# Mutating a minibinder at the sheet edge of a transaldolase

An exposed β-strand poses two chemical problems for a binder: its backbone needs hydrogen-bond partners, and the greasy side chains around it need cover from water. Here that strand belonged to a transaldolase family protein from Bacillota, possibly a single domain of it. All structures and binding effects were predicted by computation, not measured.

Target: MEFIIDTVDLEEIRDAVDHLPIVGVTSNPSIVKKTSPKDFFGHMREIRQIIGDERSLHIQVIATEADEIVKEAHKIFEQVDDKVYVKVPTTYEGVKAMKILKAEGKNVTATAVYDLMQAYMALAAGADYIAPYTN

Starting minibinder: MDAKPNVMQFKLGGYSITAFLSKEELDEIRKKAPDGSEESLKKAVIQAVKDYLKENGVDPSDFKVESVSIL

The two are predicted to dock like this:
Amino acid sequence: MEFIIDTVDLEEIRDAVDHLPIVGVTSNPSIVKKTSPKDFFGHMREIRQIIGDERSLHIQVIATEADEIVKEAHKIFEQVDDKVYVKVPTTYEGVKAMKILKAEGKNVTATAVYDLMQAYMALAAGADYIAPYTN
Amino acid sequence: MDAKPNVMQFKLGGYSITAFLSKEELDEIRKKAPDGSEESLKKAVIQAVKDYLKENGVDPSDFKVESVSIL
């Protein structure tokens, strides 16, 4: 069983590492709003320093087309690290991007999974985590 | 290769946490939901999360389920 904390607040993450059996950090776009690209990647590097290499860091792409998703993922790997789990929405373009990233040996979290067909597509694409959409 | 396709979201002491289960863990929990209903399975998952918290020395008394999604 894996507990992943849903926050980008550094003090909250530090406290959770000390007191809770968390093995990773994730966020959604509404939590990570309007940060400049420099502040965003710097902030993600600070999270990595707190959680170490043994805990997962999940970062969602904002692009919707496969080629742009892959480019954004490559920038995340360059600016943060190549252990990052890139969160990709389970769309037709997203599944194409997941296949490309998995073929490169990278880590992928499928998100926005609404039904079993999307879950099967994400599994077939090689997703490491599947995060269904919750209402 | 084992994906972790199931999630539960909950709050504990102001933290927002997502729990991921392996297929193997889900199969074990399904044995504890004998009628096989979605409602019974969700209750079994919630109890497994509470038991895991206790096992790790965390008091689950402030535990609040926000969602359970089992595909």

The 71-residue binder paired its second strand with the backbone of target Glu2, Ile4 and Asp6. Each step mutated the incumbent, the best design so far, and was judged against it.

## Step 1: S16D and K23Q

Binder Ser16, on the second strand, shared a backbone hydrogen bond with target Asp6; Lys23, in the first helix, had no lasting target contact. The predicted effect was neutral, and the incumbent stayed. The bond, which needs no particular side chain, persisted, and Gln23 found no partner.

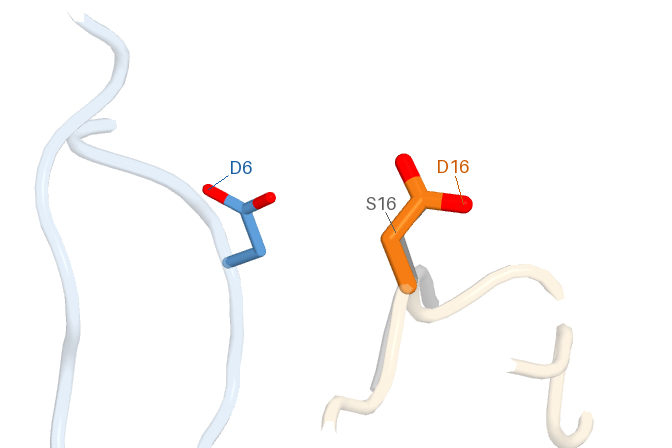
S16D beside target Asp6, with the old side chain gray, the new one orange and the target blue. These views use one predicted model apiece and draw its polar contacts as dashes; the discussion ignores those that don't recur across predictions.

## Step 2: A19F

Ala19, on the binder's pairing strand, rested against target Phe3. Phenylalanine here was predicted to be damaging. It reached target Met1 as well, but binder Val49 lost that contact, suggesting crowding.

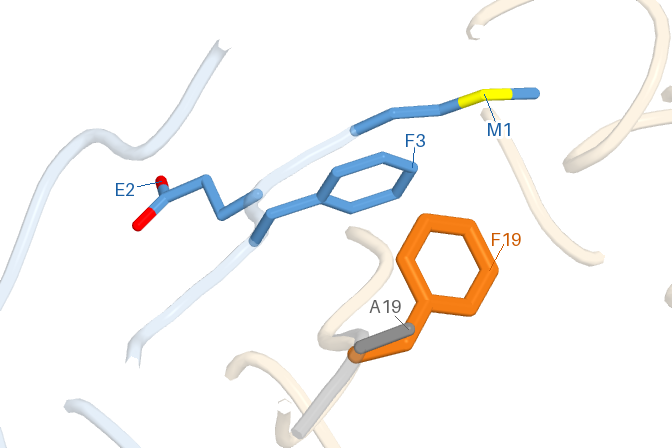
A19F with target Met1, Glu2 and Phe3.

## Step 3: L21R and V49R

Binder Leu21, on the second strand, touched target Met1, while Val49, in the second helix, touched Met1 and Phe3. The predicted effect was strongly negative. No reliable binding arrangement emerged. Burying charge in an oily patch was the likely cost, though neither arginine was tested alone.

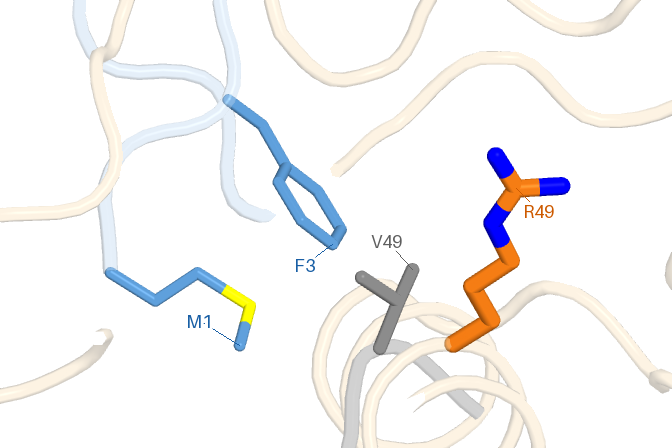
V49R, overlaid on the earlier design's pose, with target Met1 and Phe3.

## Step 4: F20T and S67Y

Binder Phe20 paired with the backbone of target Glu2 and laid its ring against Ile4 and Tyr129; third-strand Ser67 had no regular partner. The pair was predicted to be tolerated, but was not retained. Thr20 kept only the backbone bond, and Tyr67 stayed unengaged, so the ring seemed dispensable in this combination.

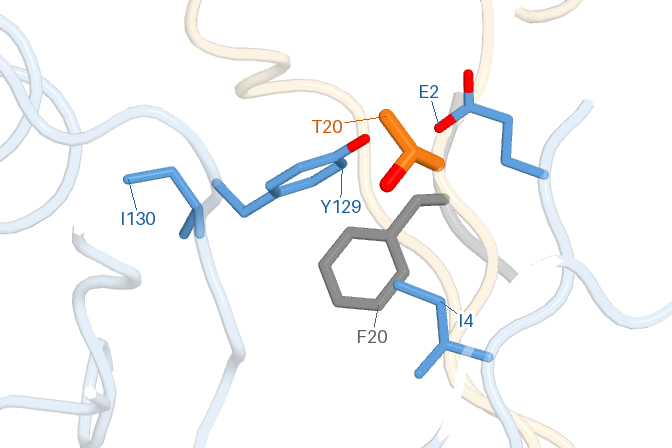
F20T with target Glu2, Ile4, Tyr129 and Ile130.

## Step 5: S16D and S69N

The mutation opposite target Asp6 returned, joined by one at binder Ser69, which met target Pro132 from the third strand. The predicted effect was positive, and both were carried forward. Asp16 kept the backbone bond, Asn69 left Pro132, and binder Leu12 gained target Phe3 and Leu20. Leu12 had done the same in step 1, so these contacts did not explain the gain.

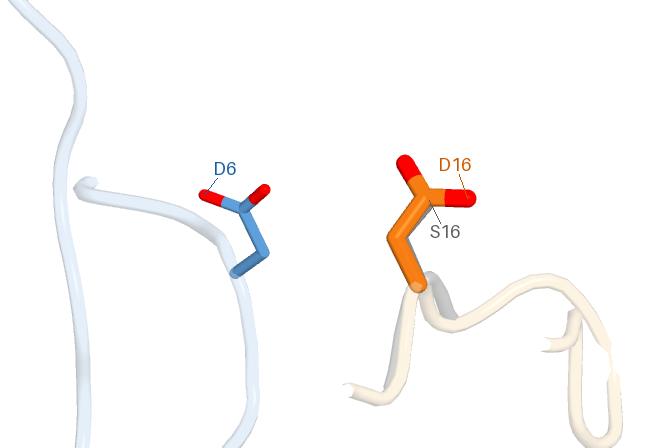
S16D opposite target Asp6.

## Step 6: Y15F

Binder Tyr15, on the second strand, lay against target Ile5, Glu12, Asp15, Ala16 and Leu20 and hydrogen-bonded to Asp15. Removing its hydroxyl was predicted to be tolerated, leaving the incumbent in place. Phe15 lost only the hydrogen bond, suggesting that the ring did most of the work.

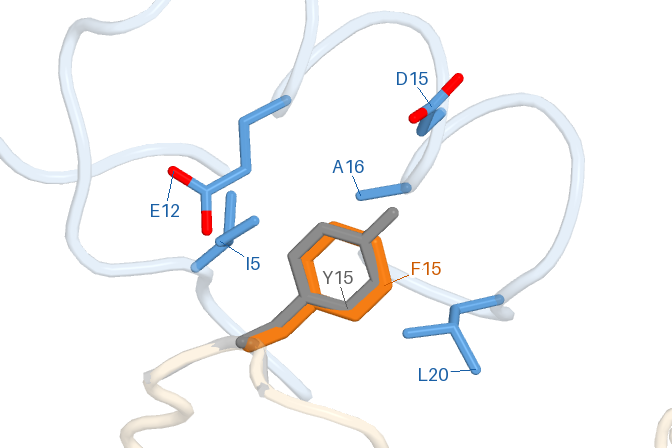
Y15F among target Ile5, Glu12, Asp15, Ala16 and Leu20.

## Step 7: Y52A

From the binder's second helix, Tyr52 covered target Met1, Phe3 and Pro21 and hydrogen-bonded to the Met1 backbone. Truncation had a negative predicted effect. Ala52 still touched Met1 and Phe3 but lost Pro21 and the bond, so tyrosine's reach probably mattered.

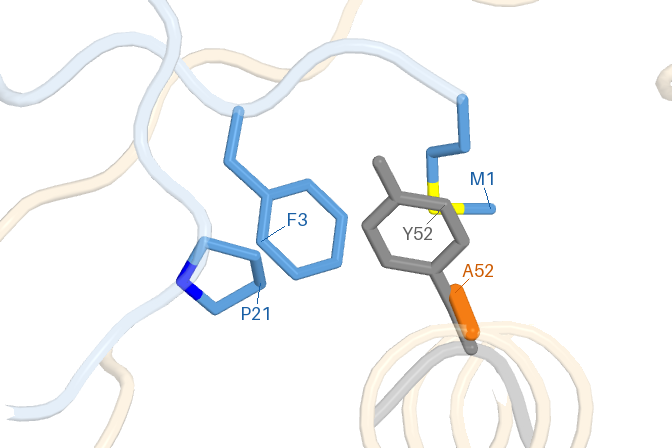
Y52A with target Met1, Phe3 and Pro21.

## Step 8: F10Y

Phe10, on the binder's first strand, contacted target Phe3. The added hydroxyl was predicted to be damaging. Tyr10 kept the contact but the binder shifted, perhaps because a polar group sat poorly in this hydrophobic cluster.

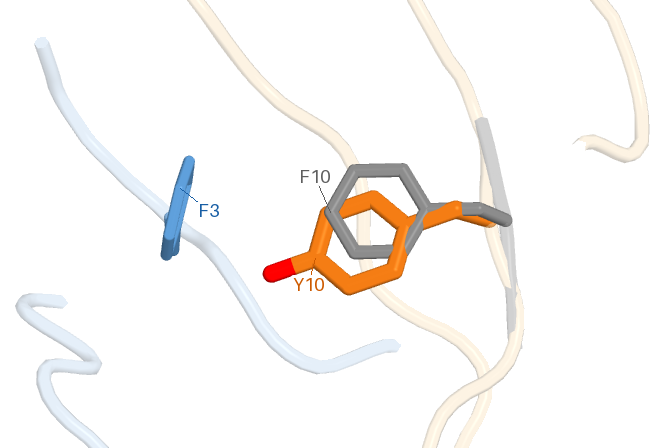
F10Y beside target Phe3.

## Step 9: F63M

Binder Phe63, on the third strand, leaned on target Leu20. The predicted effect was neutral, and phenylalanine stayed. Met63 made the same contact, so either hydrophobic side chain apparently served.

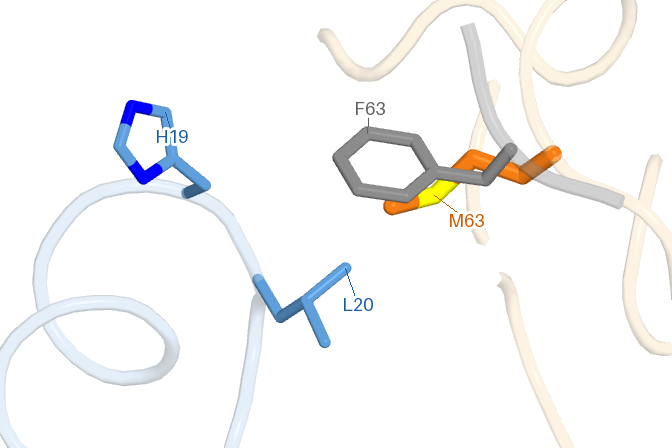
F63M with target His19 and Leu20.

## Step 10: Q9P

Gln9, on the binder's first strand, only grazed target Thr134. For proline, the predicted effect was negative. Pro9 held no contact and the binder moved. Lacking an amide hydrogen, proline may have distorted the strand.

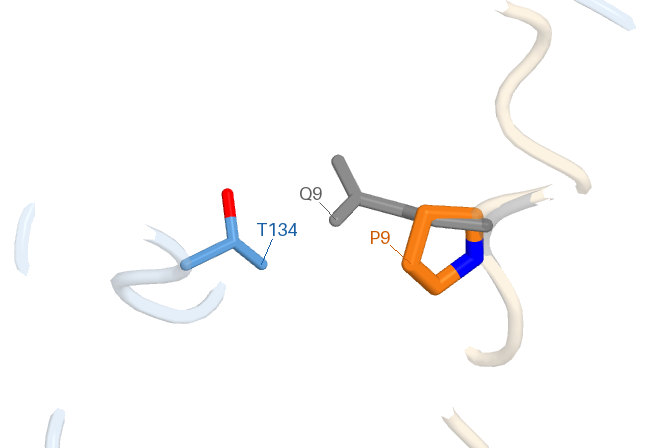
Q9P near target Thr134.

## Step 11: F20Q

Binder Phe20 still lay across target Ile4 and Tyr129. Glutamine was predicted to be damaging. It kept Tyr129 and the Glu2 bond and added a hydrogen bond to the target's Ile130 backbone, but lost Ile4. Threonine had lost Ile4 too, so the cost may instead have come from partly burying a longer polar side chain.

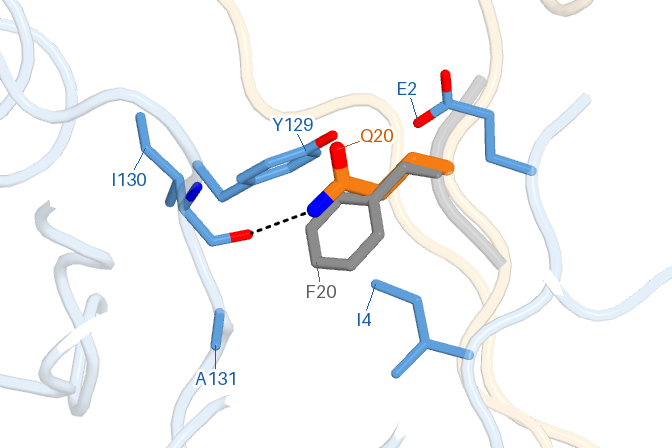
F20Q with target Glu2, Ile4, Tyr129, Ile130 and Ala131.

## Step 12: K4R and Y15F

Lys4, in the binder's N-terminal loop, touched target Leu116 in the incumbent, while Tyr15 lay against Ile5 and the helix bearing Asp15. Together the mutations were predicted to be tolerated, and neither was kept. Arg4 formed a salt bridge with target Glu2, touched Tyr129 and made backbone bonds to Asp128 and Ile130; Phe15 again lost the Asp15 bond. The added polar contacts brought no evident net benefit.

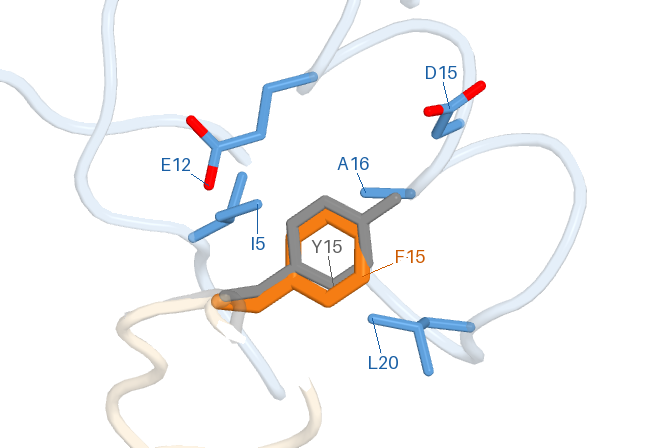
Y15F with target Ile5, Glu12, Asp15, Ala16 and Leu20.

## Step 13: L12G

Binder Leu12, on the first strand, bridged target Phe3 and Leu20. The predicted effect of glycine was negative. Both contacts vanished, probably leaving a gap and a floppier strand.

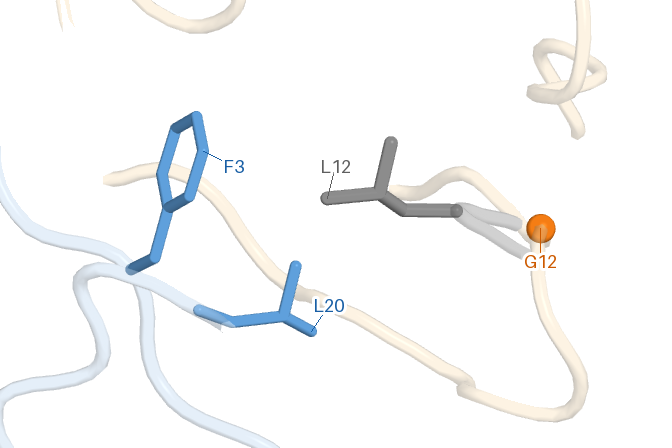
L12G with target Phe3 and Leu20.

## Step 14: F20W

Binder Phe20, over target Ile4 and Tyr129, received a larger ring. This was predicted to be damaging. Trp20 kept the old contacts, reached target Ile130 and Ala131, and hydrogen-bonded to the Ile130 backbone. As with glutamine, accommodating a side-chain donor there may have cost more than the bond repaid.

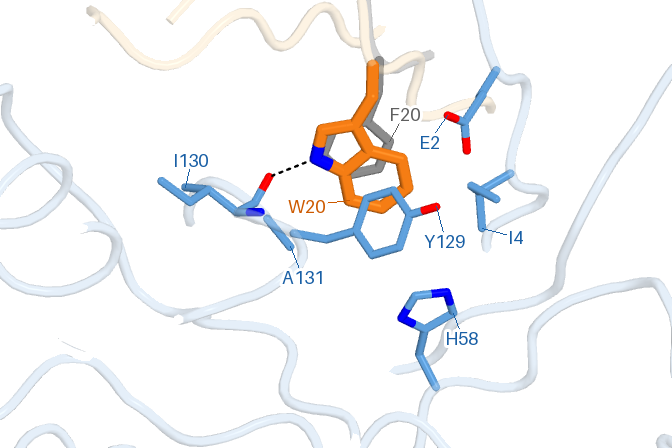
W20 replacing phenylalanine (F20W) among target Glu2, Ile4, His58, Tyr129, Ile130 and Ala131.

## Step 15: M8V

Met8, on the binder's first strand, merely brushed target Met1. Valine was predicted to be advantageous and joined the incumbent. Val8 had no persistent target contact. Binder Lys4 regained its salt bridge to target Glu2, but had also done so in losing variants. Valine's preference for β-strands offered a more plausible reason.

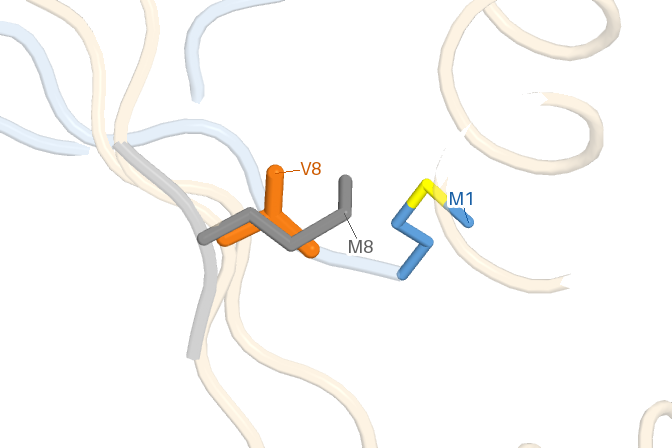
M8V near target Met1.

## Step 16: V7S

Neighboring binder Val7 sat against target Pro132. The predicted effect was positive, and serine was kept. Ser7 still touched Pro132, now joined by binder Gln9, while binder Pro5 reached target Leu123. The smaller side chain may have let the N-terminal segment settle closer.

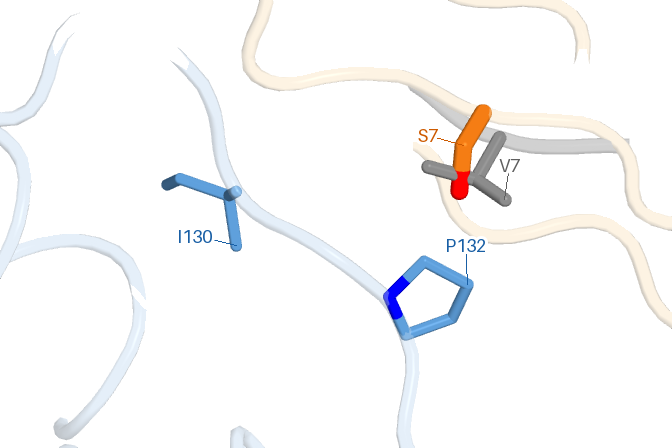
V7S with target Ile130 and Pro132.

## The design with V7S, M8V, S16D and S69N

Step 16 gave the overall best design, and against the start the predicted effect of its four mutations was strongly positive.

Final sequence: MDAKPNSVQFKLGGYDITAFLSKEELDEIRKKAPDGSEESLKKAVIQAVKDYLKENGVDPSDFKVESVNIL

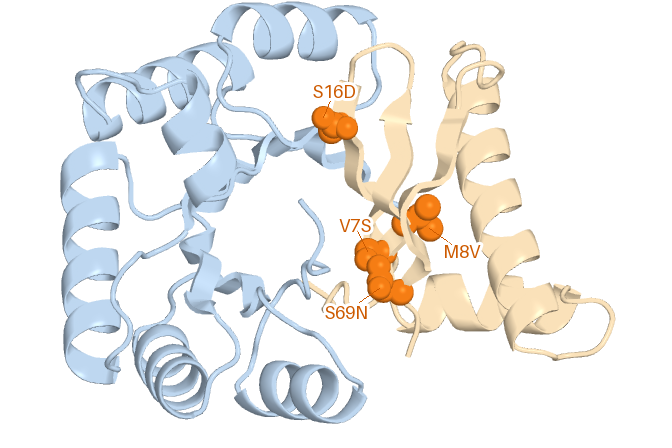
The final complex, with the target pale blue, the binder pale orange and the mutated side chains as orange spheres.

## What this target wants

The predictions favored a binder strand pairing through positions 16, 18 and 20 with target Asp6, Ile4 and Glu2, backed by hydrophobic cover for target Met1, Phe3, Leu20 and Pro21. That cover was well served by binder Phe10, Leu12, a small Ala19, nonpolar Leu21 and Val49, and the long reach of Tyr52. Position 15 accepted tyrosine or phenylalanine, and position 63 phenylalanine or methionine. Position 20 suited phenylalanine, with threonine tolerated in a double mutant. The first strand did best with serine at 7, against target Pro132, and valine at 8.

The predictions disfavored charge or added bulk in the cluster around target Phe3, a hydroxyl at binder position 10, truncation at 12 or 52, proline at 9, and glutamine or tryptophan at 20. Extra contacts alone were no guarantee of better predicted binding.